The target is an ArnR1-like winged helix-turn-helix domain-containing protein from metagenomes, or possibly one domain of it.

Target sequence: MPLRDGAAIRRERLQMIVEIVRREPGIRVGKIRILMAMRTGLTKKRVSEYVKELLEGGLLLVDEVGHFKVV

Starting nanobody, numbered sequentially along the chain: QVQLVESGGGLVQAGGSLRLSCAASGNISDLYTVGWYRQTPGSQRELVATIVMHRYRPAGNTNYVDSVKGRFTISGDNAKNTVYLQMSSLKPEDTAVYYCNLFQIDDDSGDQYLYWGQGTQVTVSS

This is the structural model for those sequences.
Amino acid sequence: MPLRDGAAIRRERLQMIVEIVRREPGIRVGKIRILMAMRTGLTKKRVSEYVKELLEGGLLLVDEVGHFKVV
Amino acid sequence: QVQLVESGGGLVQAGGSLRLSCAASGNISDLYTVGWYRQTPGSQRELVATIVMHRYRPAGNTNYVDSVKGRFTISGDNAKNTVYLQMSSLKPEDTAVYYCNLFQIDDDSGDQYLYWGQGTQVTVSS
């Protein structure tokens, strides 16, 4: 069984989160986690790690009331 | 619980400089975002600048509103969990109460939390 490309899987998961936020500006992490779990089966902790990566990379911002948006 | 304390505000003449500090204490996550906002009476708080902070790595991405680009610099000292706003070439329209906030996703629960400081007054006279 060939090894999966972990970098490609990571990019896909990051892209999924960005699209979730793009479709619902103002979404909070709790709903992002629910949607990602439904689509991927990722744990709450794993989804939160991806969200932190997107914040770190400047692809997501959080506004003055704690709502996410795409840069 | 996280507590934020702003300091460094005051009265300064146009063209002058001030350095604001936002010191965070309490249960701080490995990665968090600090934002500086300002507010005049009768208006909503407006974003000034943001910085992504790390507990164990140098600070990451920064952003600025266009009206302060080239004049204000946001920076952080992760050892002290303190964020600074260096304000230069100050104008009377920069007069406001400046607030910092801290956003984090709790490392254990995965829930998000937002904290605000008390504010510090900046007054720029012409």
């Amino acid at each position: 069984m060939p090894l999966r490309d972990g970098a490609a899987i990571r990019r896909e998961r990051l892209q999924m989160i960005v699209e979730i936020v793009r479709r619902e500006p103002g979404i909070r992490v709790g709903k992002i986690r629910i949607l990602m779990a439904m689509r991927t089966g990722l744990t709450k902790k794993r989804v939160s790690e991806y969200v932190k990566e997107l914040l770190e990379g400047g692809l997501l911002l959080v506004d003055e009331v704690g709502h996410f948006k795409v840069v | 619980q996280v507590q934020l304390v702003e300091s460094g505000g005051g009265l300064v003449q146009a063209g002058g400089s001030l350095r604001l500090s936002c010191a965070a204490s309490g249960n701080i996550s490995d990665l968090y975002t600090v934002g500086w906002y300002r507010q005049t009476p009768g208006s909503q708080r407006e974003l000034v600048a943001t910085i992504v902070m790390h507990r164990y790595r140098p600070a990451g991405n920064t952003n600025y509103v266009d009206s302060v680009k080239g004049r204000f610099t946001i920076s952080g000292d992760n050892a002290k969990n303190t964020v600074y706003l260096q304000m230069s070439s100050l104008k009377p329209e920069d007069t406001a109460v400046y607030y910092c906030n801290l956003f984090q996703i709790d490392d254990d629960s995965g829930d998000q939390y937002l904290y605000w400081g008390q504010g510090t007054q900046v007054t720029v006279s012409s």

All structures and binding outcomes here are computed, not measured.

## Mutant 1: position 103

The first mutation is F to L at position 103, in the binder's CDR3, where the ring rests against target V62, G66 and F68. It is expected to hurt badly. No reliable pose emerges, suggesting that leucine, though hydrophobic, cannot replace a broad aromatic face.

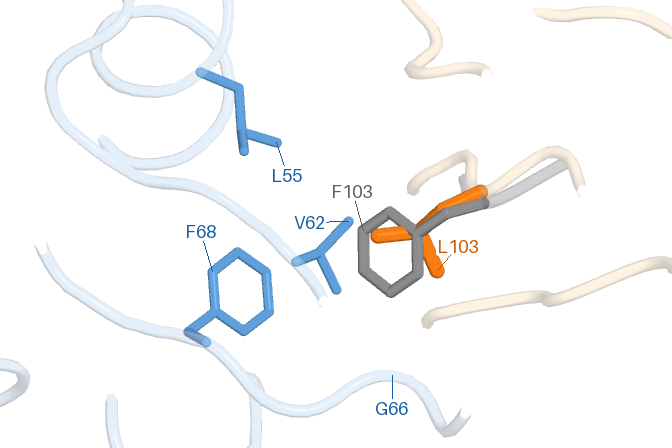
F to L at position 103 near target V62, G66 and F68, with old side chain gray, new orange and target residues blue. In every panel, a dashed line is a polar contact in that particular model; the text counts only contacts that most of the models share.

## Mutant 2: position 111

CDR3's D111 only grazes target V29. With D to E at position 111, predicted binding is essentially unchanged. The longer acid forms a salt bridge with target R33, apparently to little benefit, and is not kept.

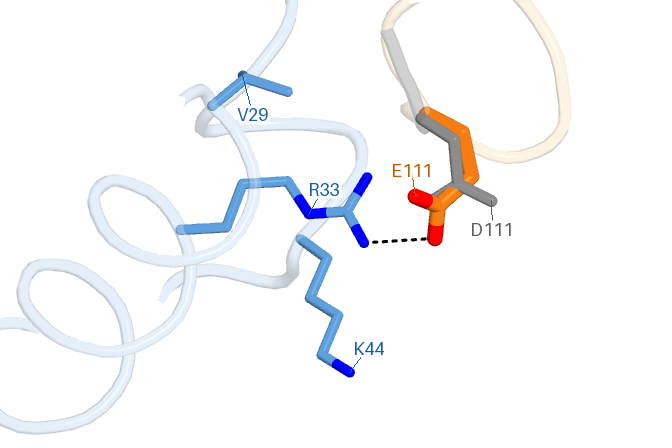
D to E at position 111, with target V29, R33 and K44.

## Mutant 3: position 107

D to Y at position 107 replaces a CDR3 acid that pairs with target K52. This mutant is a much poorer predicted binder. Its placement is uncertain; lost charge and added bulk may both matter.

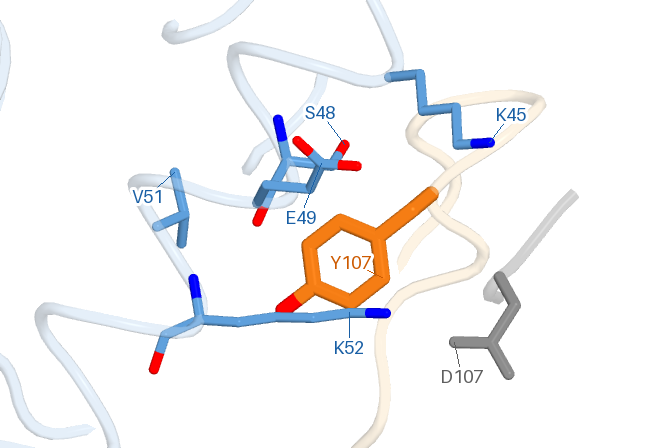
D to Y at position 107, overlaid on the earlier pose near target S48 and K52.

## Mutant 4: positions 103 and 114

F to K at position 103 comes with L to Y at position 114, both in CDR3. The original residues touch target V62, G66 and F68, and V65, respectively. The pair is expected to hurt severely and yields no dependable pose. A charge on that nonpolar patch is a plausible cause, but neither mutation is isolated.

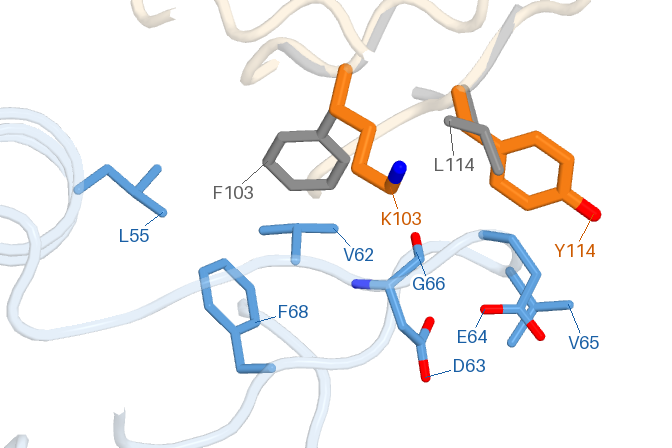
F to K at position 103 and L to Y at position 114, overlaid on the earlier pose near target V62, V65 and F68.

## Mutant 5: positions 105 and 114

Here I to L at position 105 joins L to A at position 114. CDR3's I105 nestles against target V29, V51 and K52, while L114 covers V65. The result is a far poorer predicted binder, with no trustworthy pose. Altered branching or lost hydrophobic surface could be responsible.

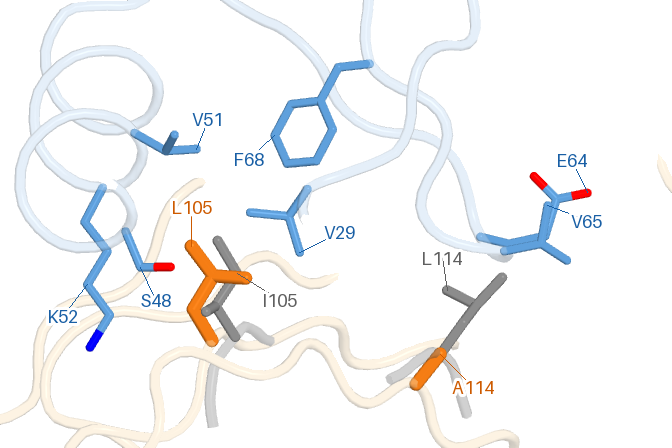
I to L at position 105 and L to A at position 114, with target V29, V51, K52 and V65.

## Mutant 6: position 112

CDR3's Q112 lies against target R28 and V29 and hydrogen-bonds to the backbone of V29 and G66. Q to E at position 112 is expected to hurt greatly. Glutamate gains a salt bridge with R28 but loses the backbone bonds. It cannot donate hydrogen bonds as an amide does, and its charge probably fits poorly beside V29.

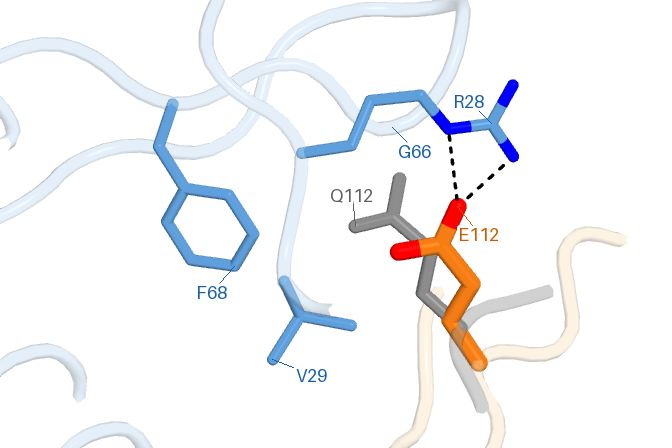
Q to E at position 112, with target R28, V29 and G66.

## Mutant 7: position 107

D to N at position 107 neutralizes the binder's partner for target K52. This gives a poorer predicted binder. The salt bridge becomes a hydrogen bond, and since the shape barely changes, the charge itself seems valuable.

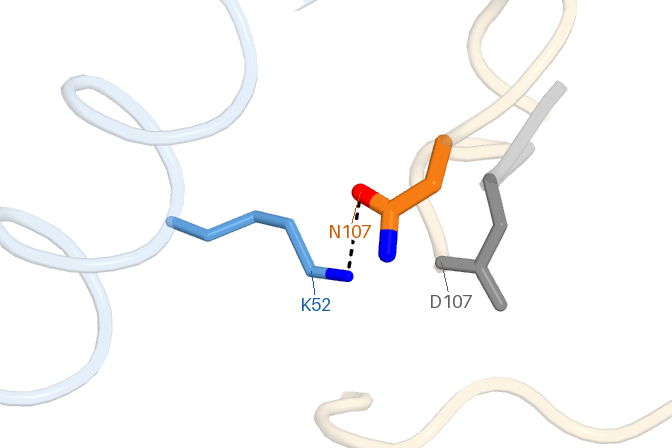
D to N at position 107, with target K52.

## Mutant 8: position 54

In CDR2, H54 leans on target E56 and hydrogen-bonds to it. H to N at position 54 is expected to help, making this the best design so far. Asparagine retains the hydrogen bond, and binder V52 now touches E56. The smaller side chain may let the loop settle closer.

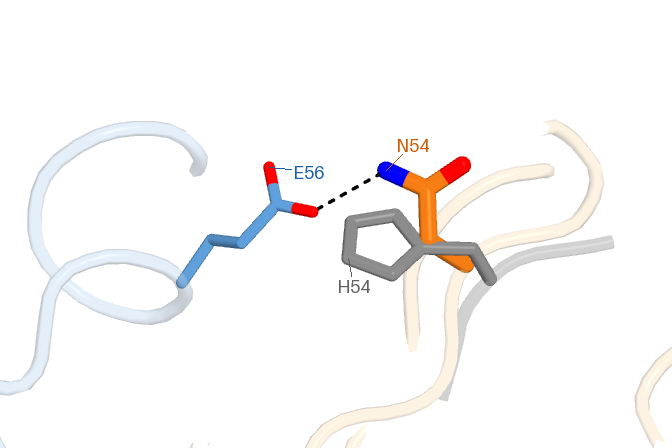
H to N at position 54, with target E56.

## Mutant 9: position 112

On the N54 design, Q to F at position 112 replaces the amide that contacts target R28 and the backbone of V29 and G66. The mutant is a poorer predicted binder. The ring lies against target V29, V51 and F68, while binder I105 loses its backbone hydrogen bond to K52. In this pose, the new packing apparently fails to repay the lost bonds.

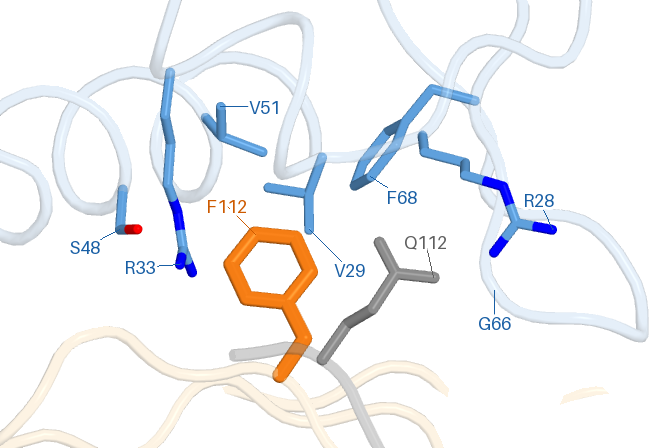
Q to F at position 112, with target V29, V51 and F68.

## Mutant 10: position 110

G to D at position 110 adds a side chain where the CDR3 backbone hydrogen-bonds to target R33. It is expected neither to help nor to hurt, and is dropped. Aspartate touches target G30 and pairs with K44, but binder D111 loses the salt bridge it makes with R33 in the best design so far. These and other shifts seem to cancel.

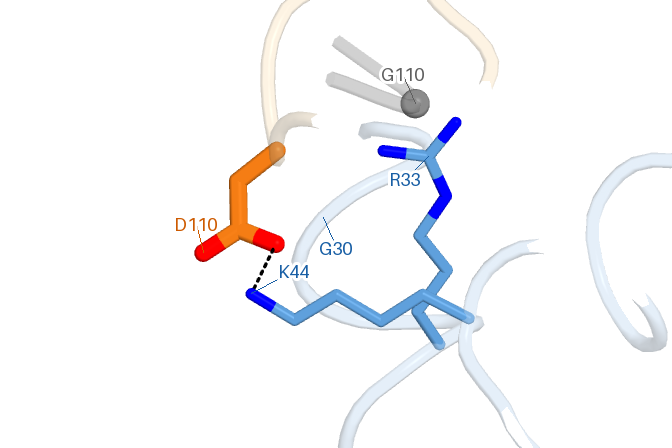
G to D at position 110, with the old binder overlaid on the new pose near target G30, R33 and K44.

## Mutant 11: position 29

Binder S29, in CDR1, has no lasting target contact. S to D at position 29 leaves predicted binding about level, so it is not retained. A salt bridge forms with target K52, perhaps adding little because binder D107 already pairs with that lysine.

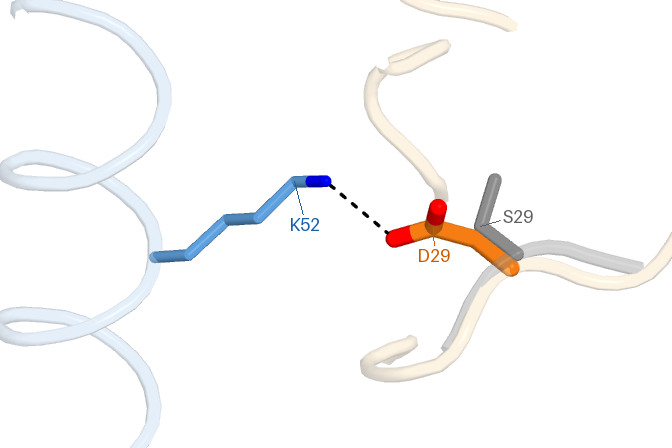
S to D at position 29, with target K52.

## Mutant 12: positions 108 and 112

D to G at position 108 accompanies Q to F at position 112. CDR3's D108 has no persistent contact, whereas Q112 engages target R28, V29 and G66. Together they are expected to hurt. Glycine stays clear of the target, the ring touches only V29, and binder I105 again loses its backbone bond. Added loop flexibility does not appear to accommodate the ring.

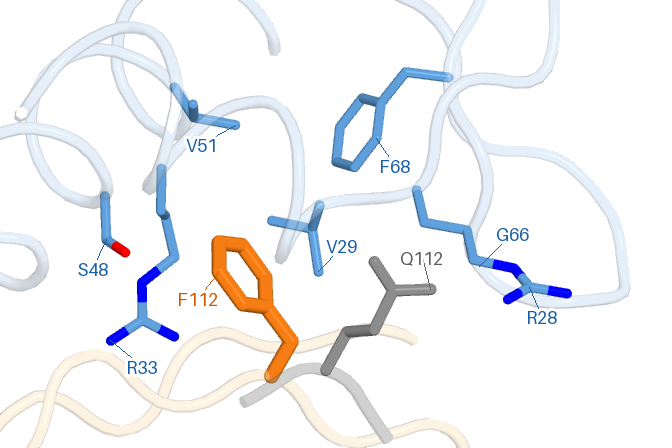
Q to F at position 112, with target R28, V29 and G66.

## Mutant 13: positions 31 and 105

L to H at position 31 is combined with I to Y at position 105. CDR1's L31 touches target K52 and E56; I105 contacts V29, V51 and K52. This is a much poorer predicted binder, without a credible pose. Either ring might disrupt the fit against this target helix.

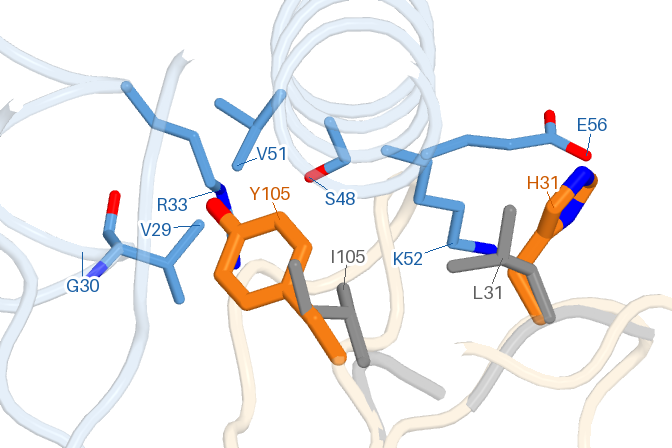
L to H at position 31 and I to Y at position 105, overlaid on the earlier pose near target V51, K52 and E56.

## Mutant 14: position 107

D to Y at position 107 returns, now on the N54 design, removing the salt bridge to target K52. Again it is expected to hurt badly. Tyrosine lies against target S48 and K52, with a backbone hydrogen bond to R33, while binder F103 leaves F68 and I105 leaves V51. Beyond sacrificing charge, the ring seems to displace neighboring hydrophobic contacts.

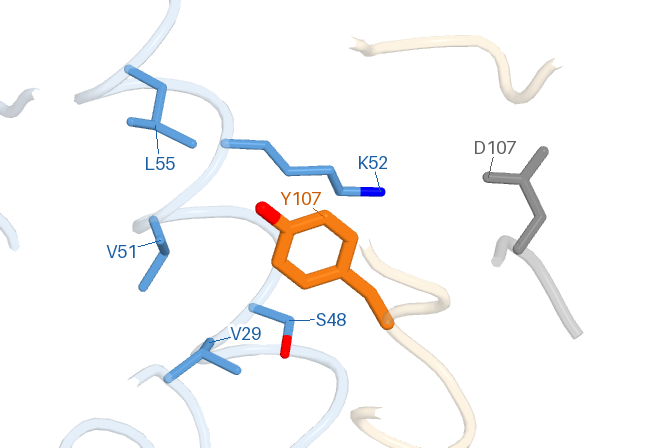
D to Y at position 107, with the old binder overlaid on the new pose near target S48, V51 and K52.

## Mutant 15: positions 29 and 112

S to D at position 29 is paired with Q to F at position 112. Serine has no steady partner, and glutamine contacts target R28, V29 and G66. The combination is a better predicted binder and becomes the best design so far.

Binder D29 pairs with target K52, and F112 now lies against V29, V65, G66 and H67. Binder D111 trades target R33 for R28, and I105 loses its backbone bond as before. Neither mutation is expected to help alone, so the gain appears to need both. The ring's new seat along the target loop may explain it, though the contacts do not show how D29 favors that seat.

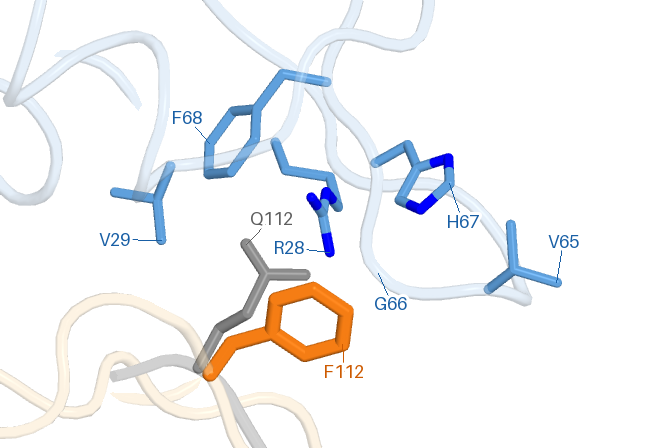
Q to F at position 112, with target V29, V65, G66 and H67.

## Mutant 16: position 113

With D29, N54 and F112 in place, Y to N at position 113 changes a CDR3 residue lacking stable target contacts. The mutation is expected to help and is carried forward. Asparagine also makes no steady contact, but binder I105 reaches target S48 and D107 pairs with R33, which loses its backbone bonds to binder D106 and G110. The effect is probably indirect, through loop shape.

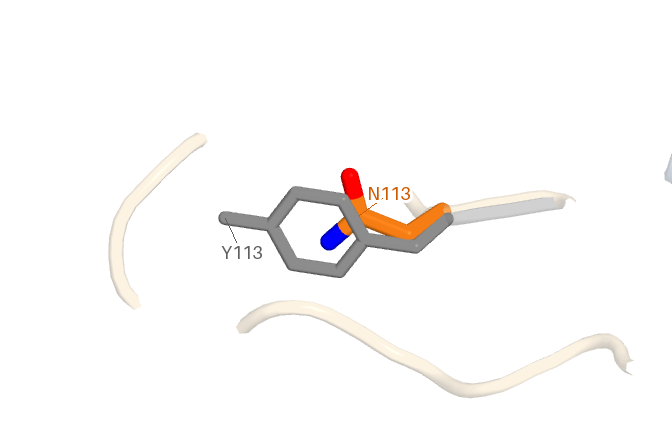
Y to N at position 113, with no target residue close enough to draw.

## Mutant 17: position 105

I to T at position 105 alters the binder residue now touching target V29, S48, V51 and K52. Compared with the best design so far, this is a far poorer predicted binder. No convincing pose is found. Threonine keeps the branching but is smaller and polar, suggesting that this site needs hydrophobic bulk.

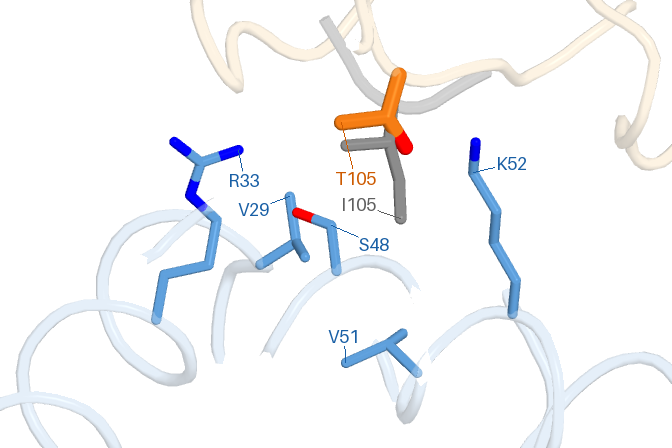
I to T at position 105, overlaid on the earlier pose near target V29, S48, V51 and K52.

## The resulting design

Mutant 16 is the best overall, a much better predicted binder than the start, with a confidently modelled interface. It carries S to D at position 29, H to N at position 54, Q to F at position 112 and Y to N at position 113.

Final sequence: QVQLVESGGGLVQAGGSLRLSCAASGNIDDLYTVGWYRQTPGSQRELVATIVMNRYRPAGNTNYVDSVKGRFTISGDNAKNTVYLQMSSLKPEDTAVYYCNLFQIDDDSGDFNLYWGQGTQVTVSS

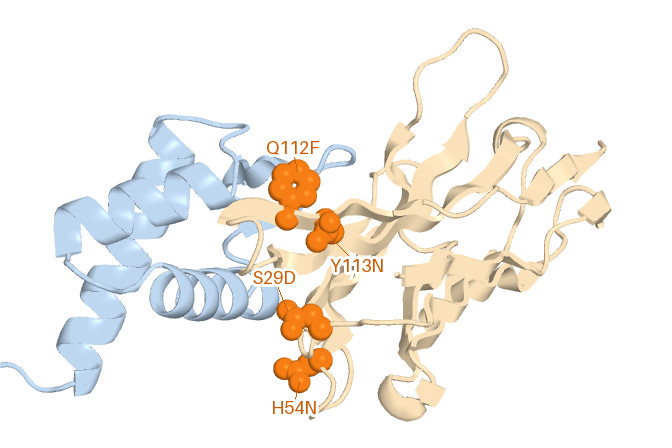
The final complex, with target pale blue, binder pale orange and side chains differing from the start as orange spheres.

## What this target wants

The predictions favor a hydrophobic CDR3 center: aromatic F103 against target V62, G66 and F68, and I105 against V29, S48, V51 and K52. Binder F112 adds packing along target V65 to H67, but is favored only alongside D29. Binder L31, L114, Y37 and W116 also make contact, though none is tested alone.

Around this center, the modelled interface matches charges. Binder D29 and D30 meet target K52, D107 meets R33, and D111 meets R28, while R57 and the small amide N54 engage E56. Asparagine is also preferred over tyrosine at binder position 113, away from direct contact.

The predictions argue against shrinking F103, making position 105 polar, neutralizing or enlarging D107, and placing an acid at position 112. They also caution that a new salt bridge alone need not improve a design.